User: The target is a helix-turn-helix domain from Megamonas.

Target sequence: MQIEENEYILNYLTETFGIIRNYIEQQSEENKTLKNIINNTNKEVLKRVSPLGLVSASDAALLLGVKSKNTIYSLMDQHILPEVNINSLRMIHIDDIKELIKKQRGISKNDKRDK

Starting nanobody, numbered sequentially along the chain: QVQLVESGGGLVQAGGSLRLSCAASGSISNIYLLGWYRQAPGKQREVVATSRTSGRPYYADSVKGRFTISRDNDKNTVDLQMNNLKPEDTADYYCRAVLMIGLLSFLSYWGQGTQVTVSS

A model of the two together, with the target as the first chain:
């Protein structure tokens, strides 16, 4: 009887569903772990701020809560986030990151009715 | 919706001065950055100077000490004072407004440009 293809498809779907479920459960646990890592990472980034007050694009991404330093490079390329070039390194002054965060909070406050 | 209108371009001798002005209108309360860009014939558009709502202005290395960007919040204008002009400053000059529309989310508006020609 030719039901081999149906058994293959059913086994494939069963295995795929298990993989998807495990991925979802792993993402939930990673989210809890990520919150702890983000908190500790912010403290470590602040310790690494140079005497000139400069941070890397990777550290700026961590401070601003974005997944990719490419977002930071895009803001620099658009001249929205000022860059400081040290040799071949594209750095950001920590005060410019703080100003961006402050402006974000101001927009959120203005958009919400505070009555 | 932001509308930008540039003025002040023209022909000037090398060593001379011009003042460009950009008037912003429309939904301007969320403007994060106003800036000037330029494009010479056969070249890519490049930044000249930017003014954020706070912090220091930015200047391209080629114009530092010669150009000054300033912002007038009462008139909703951003001006570019250009001193000691050189033939290499010849370009179309464009005003840009960058609005912050969300978390690290920005939208840009551009003016139509004003021509600056510096003769030797």
């Amino acid at each position: 009887m030719q039901i081999e293809e149906n058994e293959y498809i059913l086994n494939y779907l069963t295995e795929t569903f298990g993989i998807i479920r495990n991925y979802i459960e792993q993402q939930s646990e990673e989210n809890k772990t990520l919150k702890n890592i983000i908190n500790n990472t912010n403290k470590e980034v602040l310790k690494r701020v140079s005497p000139l007050g400069l941070v890397s694009a990777s550290d700026a991404a961590l401070l601003l809560g974005v997944k990719s330093k490419n977002t930071i490079y895009s803001l620099m390329d658009q001249h929205i986030l000022p860059e400081v070039n040290i040799n071949s390194l594209r750095m950001i002054h920590i005060d410019d990151i703080k100003e961006l965060i402050k402006k974000q909070r101001g927009i959120s406050k203005n958009d919400k009715r505070d009555k | 919706q932001v509308q930008l209108v540039e003025s002040g371009g023209g022909l000037v001798q090398a060593g001379g001065s011009l003042r460009l002005s950009c008037a912003a209108s429309g939904s301007i309360s969320n403007i994060y950055l106003l800036g000037w860009y330029r494009q010479a014939p056969g070249k890519q558009r490049e930044v000249v100077a930017t003014s954020r709502t706070s912090g220091r202005p930015y200047y391209a290395d080629s114009v530092k000490g010669r150009f000054t960007i300033s912002r007038d919040n009462d008139k909703n204008t951003v001006d570019l004072q250009m001193n000691n002009l050189k033939p290499e400053d010849t370009a179309d000059y464009y005003c840009r407004a960058v609005l912050m529309i969300g978390l690290l989310s920005f939208l840009s508006y551009w003016g139509q440009g004003t021509q600056v020609t510096v003769s030797s």

Expert: All structures and binding outcomes here are predicted, and none is measured.

User: What happens with glutamate in place of the binder's Tyr32, in CDR1, and valine in place of Leu103, in CDR3?

Expert: This design ranks lower than the starting nanobody, which remains the reference. Tyr32 rests against the target's Ile80, Leu100 and Lys103, and Leu103 against its Gln104. With both changed, no reliable binding position emerges. A carboxylate probably suits the largely nonpolar surface under the tyrosine poorly, though valine may contribute.

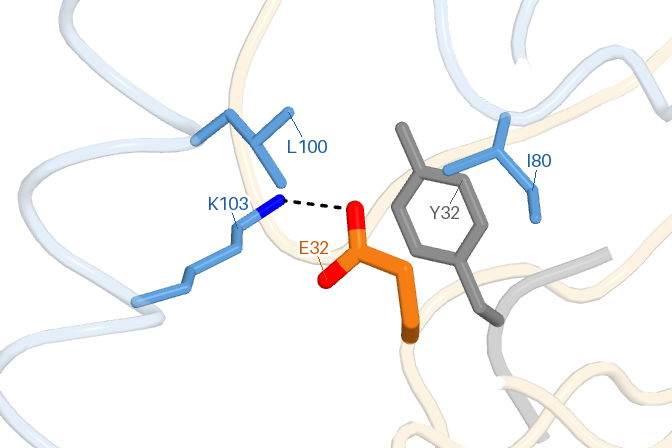
Glutamate in place of Tyr32, with the old side chain gray, the new one orange, and the target's Ile80, Leu100 and Lys103 blue. The close-ups each come from a single predicted structure, whose polar contacts are dashed; the text goes by what most predictions agree on, which may be fewer bonds.

User: And glutamate in place of Tyr32 with serine in place of Leu104, in CDR3?

Expert: It also scores below the reference. Leu104 contacts the target's Leu100 and makes a backbone hydrogen bond to its Gln104. The new complex is too uncertain to read. Both designs so far share Glu32, which casts suspicion on it without isolating it.

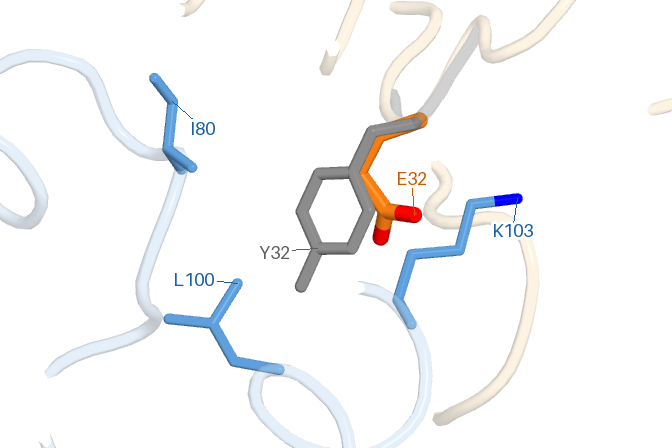
Glutamate in place of Tyr32, overlaid on the earlier design's pose beside the target's Ile80, Leu100 and Lys103.

User: What about arginine in place of Asn30, in CDR1, and glutamate in place of Thr53, in CDR2?

Expert: The pair is predicted to stabilize the complex, and this design becomes the reference. Asn30 has no consistent partner, and Thr53 only grazes the target's Lys103. Now Arg30 forms a salt bridge with the target's Asp111, while Glu53 lies against Lys103 and pairs with its charge. Longer side chains reaching opposite charges plausibly explain the gain, though their shares are unknown.

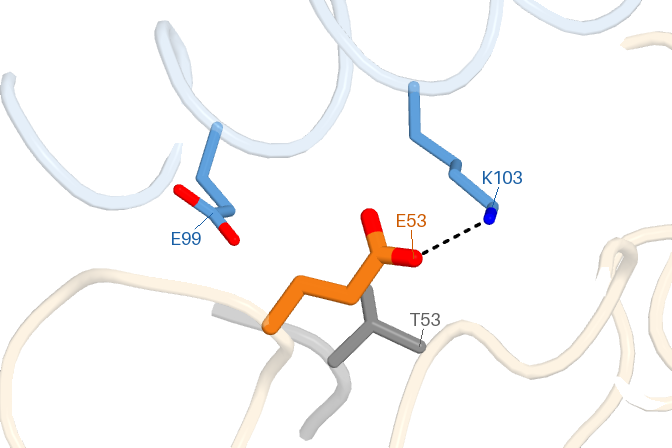
Glutamate in place of Thr53, with the target's Glu99 and Lys103.

User: How does glycine in place of Ile31, in CDR1, fare with glutamate in place of Ser54, in CDR2?

Expert: By the model, this design is less likely to bind. Glu54 keeps serine's backbone hydrogen bond to the target's Glu99 and trades the side-chain one for a salt bridge with its Lys102. The binder's Tyr37 also gains contact with the target's His79. However, binder positions 29 and 31 lose their backbone bonds to the target's Lys103, and Arg30 loses its bridge. Glycine's flexibility may loosen CDR1.

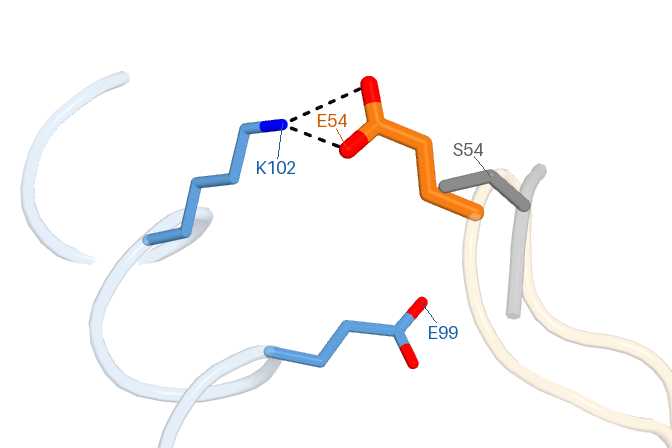
Glutamate in place of Ser54 near the target's Glu99 and Lys102, with the old binder overlaid on the new pose.

User: What does tryptophan in place of Tyr32 do?

Expert: It ranks higher and is carried forward. Like tyrosine, tryptophan sits against the target's Glu99, Leu100 and Lys103, but packing against Ile80 gives way to a hydrogen bond with that residue's backbone. The indole probably fits because it offers both a broad nonpolar face and an NH donor.

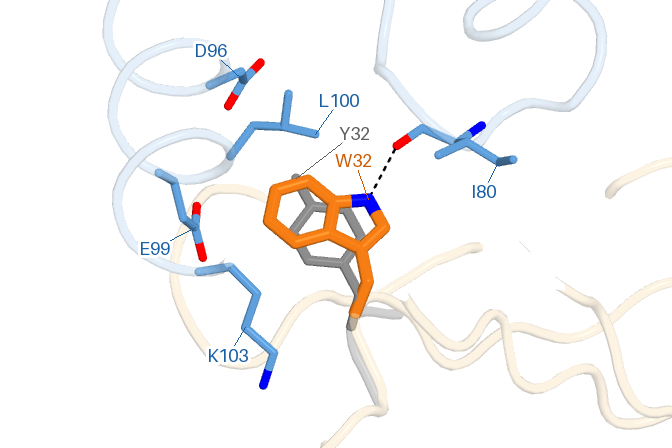
Tryptophan in place of Tyr32, among the target's Ile80, Glu99, Leu100 and Lys103.

User: Suppose CDR2 takes proline in place of Arg56 and aspartate in place of Tyr58?

Expert: The design scores about level with the reference, and neither change is kept. Position 56 has no lasting target contact with either residue. Tyr58 leans on the target's His79, whereas Asp58 just brushes its Pro82, so the tyrosine contact appears dispensable.

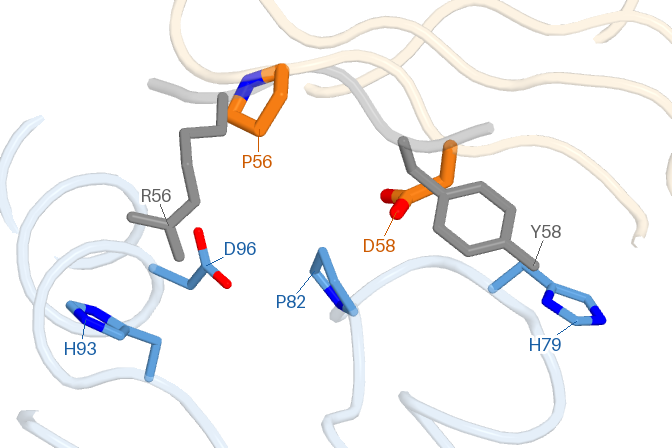
Aspartate in place of Tyr58 and proline in place of Arg56, with the target's His79, Pro82, His93 and Asp96.

User: What about asparagine in place of Arg52, in CDR2, and tyrosine in place of Phe106, in CDR3?

Expert: That design is inferior by the score. Arg52 contacts the target's Pro82 and forms salt bridges with its Asp96 and Glu99, while Asn52 only hydrogen-bonds to Asp96. Tyr106 retains phenylalanine's contacts with the target's Leu75 and Ile80 and adds Gln78. The binder's Arg56 picks up Asp96, and CDR1 rearranges its contacts, losing the Arg30 bridge. Removing a positive charge from this acidic patch is a plausible cause, but is not tested alone.

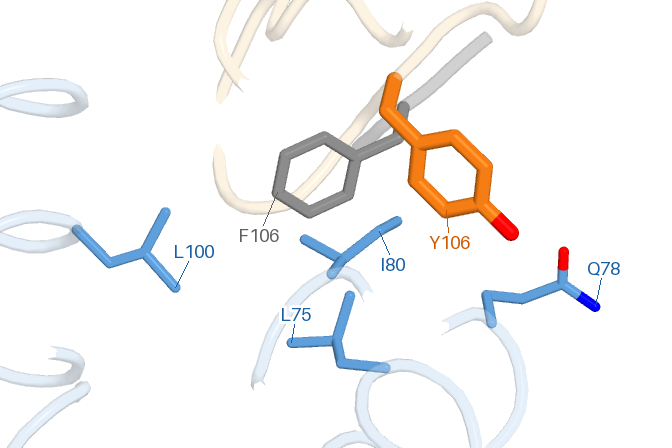
Tyrosine in place of Phe106, with the target's Leu75, Gln78, Ile80 and Leu100.

User: And asparagine in place of Arg30 with arginine in place of Met100, in CDR3?

Expert: This ranks far lower than the reference. Met100 lies along the target helix at Leu100, Lys103, Gln104 and Ile107. Arginine keeps much of that and hydrogen-bonds to the Leu100 backbone, but leaves Lys103. Asn30 gives up the bridge to the target's Asp111, and the binder's Ser29 and Ile31 lose their backbone bonds to Lys103. A positive charge near that lysine may compound the loss of the bridge.

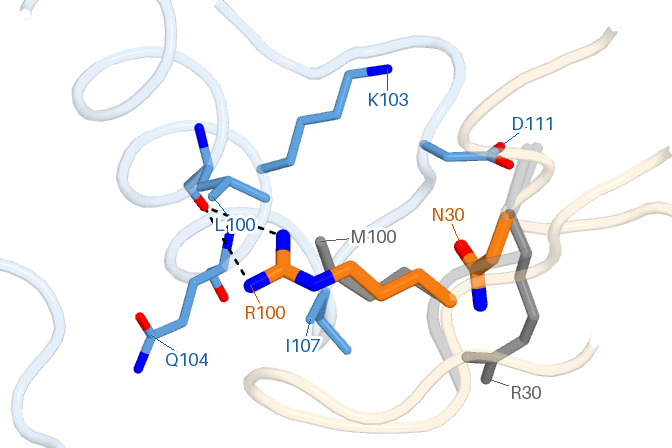
Arginine in place of Met100 and asparagine in place of Arg30, with the target's Leu100, Lys103, Gln104, Ile107 and Asp111.

User: What comes of threonine in place of Ser54?

Expert: The ranking is essentially unchanged, and serine stays. Both residues hydrogen-bond to the target's Glu99 through backbone and side chain. Threonine preserves the hydroxyl, and its extra methyl seems to matter little.

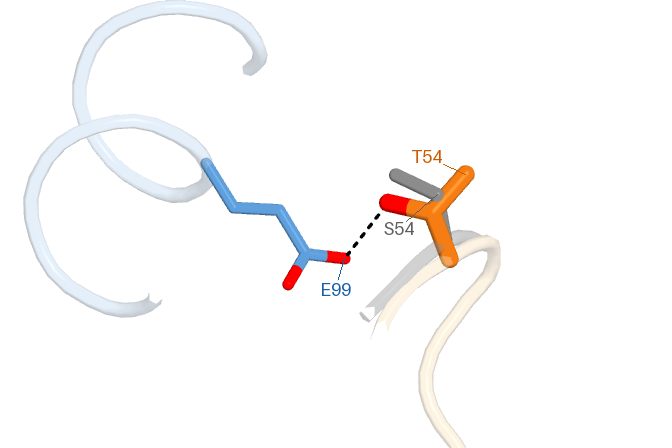
Threonine in place of Ser54, beside the target's Glu99.

User: How about isoleucine in place of Trp32 and asparagine in place of Ser54?

Expert: Together they are predicted to destabilize the complex greatly. Of tryptophan's target partners, isoleucine keeps only Lys103. Asn54 still hydrogen-bonds to the target's Glu99 and rests against it, but the backbone bond goes. The binder's Glu53 ends up near the like charge of Glu99, and its Leu104 parts from the target's Leu100. Isoleucine probably cannot cover the surface that the indole does.

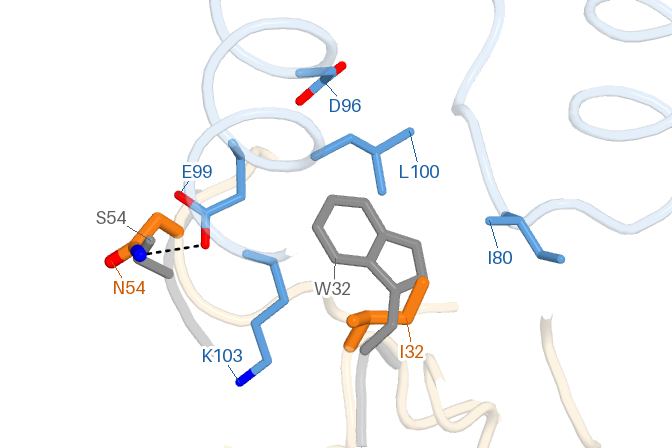
Isoleucine in place of Trp32 and asparagine in place of Ser54, with the target's Ile80, Glu99, Leu100 and Lys103.

User: What happens with arginine in place of Ile31 and methionine in place of Phe106?

Expert: The design is far less likely to bind, by the model. In the reference, Ile31 makes a backbone bond to the target's Lys103, and Phe106 covers its Leu75 and Ile80. The changed binder has no dependable placement, so contacts cannot explain the drop. Repulsion from the lysine and loss of the ring are both possibilities.

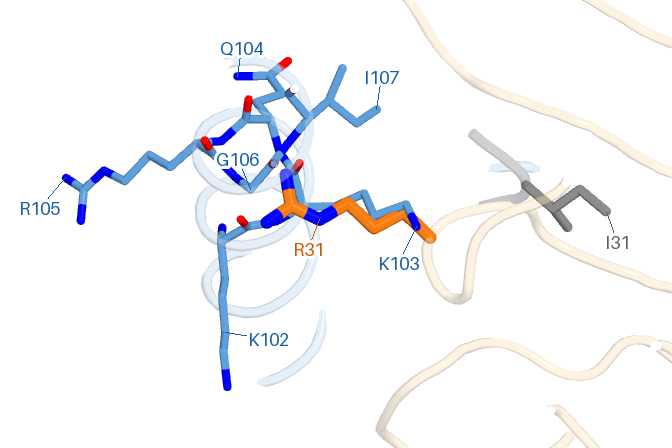
Arginine in place of Ile31, overlaid on the earlier design's pose beside the target's Lys102 through Ile107.

User: And glycine in place of Ser29, in CDR1, with lysine in place of Arg96, in CDR3?

Expert: It scores below the reference. Gly29 preserves the backbone bond to the target's Lys103, and Trp32 gains packing against its Ile80. But where Arg96 hydrogen-bonds to the backbone of the target's Gln78, lysine hardly reaches that residue. The shorter side chain may be the cost.

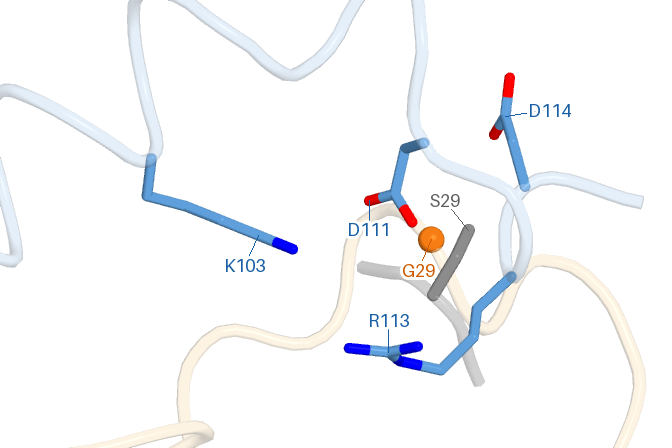
Glycine in place of Ser29, with the target's Lys103, Asp111, Arg113 and Asp114.

User: What if lysine in place of Arg96 comes with serine in place of Gly55, in CDR2?

Expert: Again the design ranks lower. Ser55 hydrogen-bonds to the target's Glu99, which glycine only skims, yet Lys96 once more lacks the bond to its Gln78. The repeated loss suggests that arginine's reach and guanidinium group matter, although lysine is not tested alone.

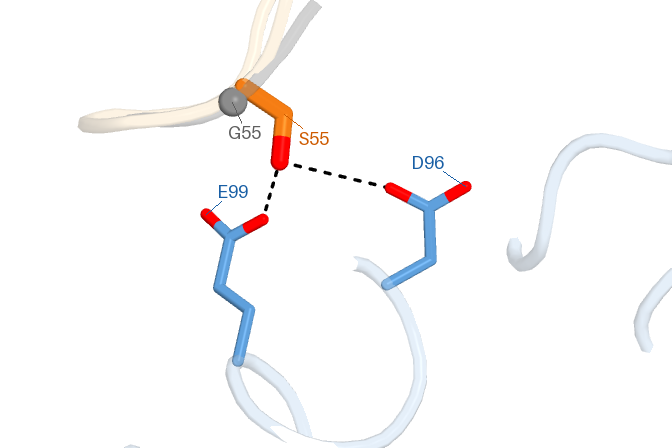
Serine in place of Gly55, near the target's Asp96 and Glu99.

User: How does asparagine in place of Arg30 do with phenylalanine in place of Trp32?

Expert: By the score, it is inferior. Phe32 contacts the target's Ile80, Glu99, Leu100 and Lys103, but its ring has no donor for the Ile80 backbone. Asn30 exchanges the bridge to the target's Asp111 for glancing contact with its Lys103 and Ile107. The binder's Ile31 also loses its backbone bond, and Leu104 its packing. Either change could be responsible.

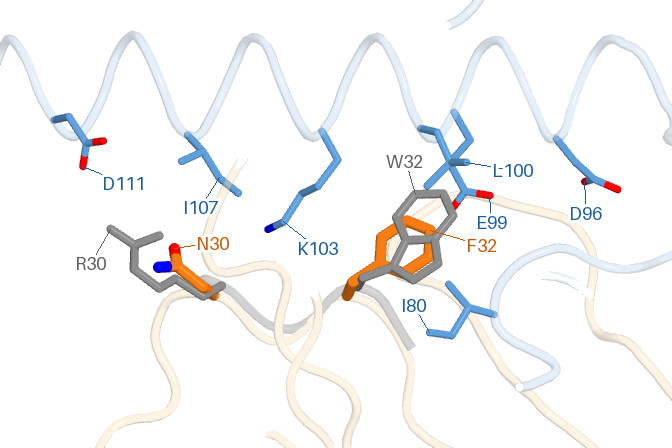
Phenylalanine in place of Trp32 and asparagine in place of Arg30, with the target's Ile80, Glu99, Leu100, Lys103 and Asp111.

User: What about asparagine in place of Ser54 by itself?

Expert: It ranks about even with the reference and is not kept. The backbone bond to the target's Glu99 survives, while the side-chain bond and Glu53's bridge to the target's Lys103 disappear, so neither seems essential. This also points to isoleucine at position 32 as the main cause of the large drop when those changes are paired.

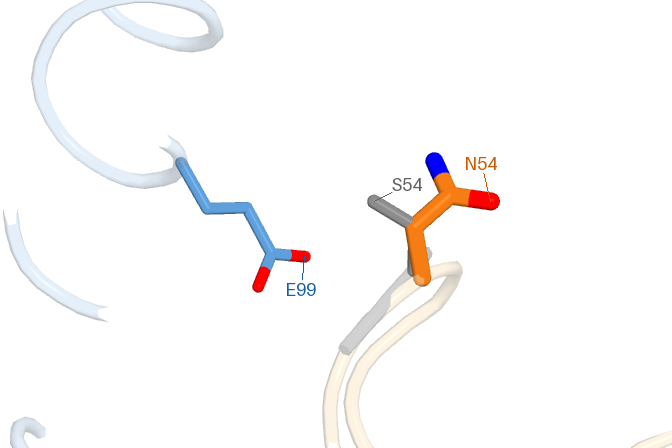
Asparagine in place of Ser54, beside the target's Glu99.

User: And threonine in place of Tyr58 with phenylalanine in place of Leu103?

Expert: This design is superior by the score and becomes the reference. Binder position 58 shifts its contact from the target's His79 to Pro82. Leu103 meets the target's Gln104 only lightly in the previous reference, whereas Phe103 lies against both Gln104 and Val66. The larger ring plausibly extends the nonpolar interface, though threonine may share the credit.

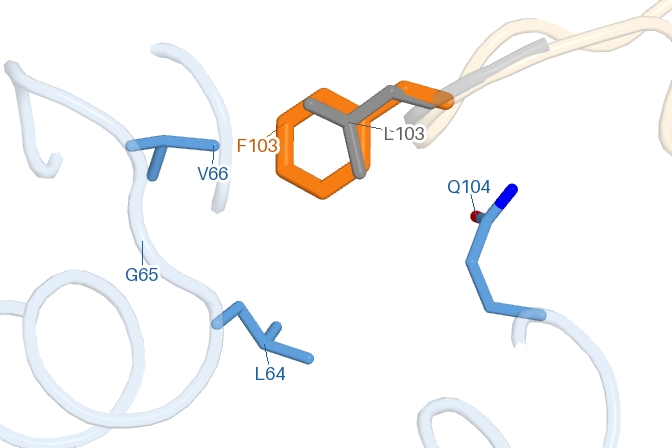
Phenylalanine in place of Leu103, with the target's Leu64, Gly65, Val66 and Gln104.

User: Which design ranks highest overall?

Expert: That latest one, which carries Arg30, Trp32, Glu53, Thr58 and Phe103. It scores far above the start, and its interface is predicted with moderate confidence.

Final sequence: QVQLVESGGGLVQAGGSLRLSCAASGSISRIWLLGWYRQAPGKQREVVATSRESGRPTYADSVKGRFTISRDNDKNTVDLQMNNLKPEDTADYYCRAVLMIGFLSFLSYWGQGTQVTVSS

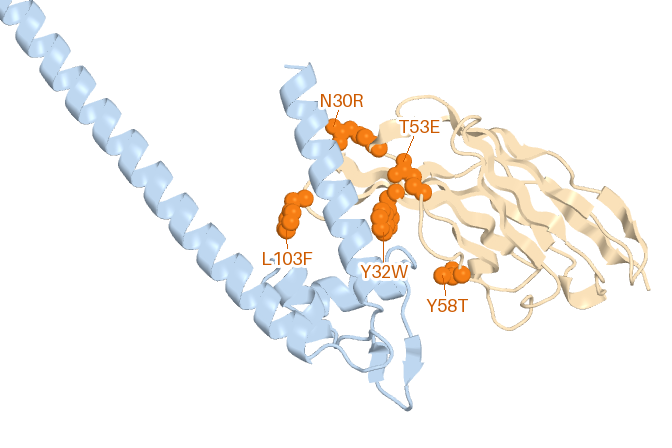
The whole final complex, with the target pale blue, the binder pale orange and the side chains that differ from the start as orange spheres.

User: What does this target want from a binder?

Expert: The predictions favor nonpolar coverage of the target's Ile80 and the helix from Leu100 to Ile107, with matching charges around it. The clearest preference is at binder position 32, for a large aromatic side chain that can donate a hydrogen bond. In CDR3, Val98, Met100, Phe103, Leu104 and Phe106 extend that coverage.

Paired changes suggest keeping arginine at binder positions 30, 52 and 96, facing the target's Asp111, its Asp96 and Glu99, and its Gln78 backbone, respectively. Glu53 complements the target's Lys103, though that bridge looks optional. Position 54 accepts serine, threonine or asparagine, and position 58 need not be aromatic.

The predictions disfavor acidic or smaller aliphatic residues at 32 and lysine at 96. More tentatively, they argue against glycine or arginine at 31, arginine at 100 and replacing Phe106, and against gaining a new contact at the expense of CDR1's backbone bonds to the target's Lys103.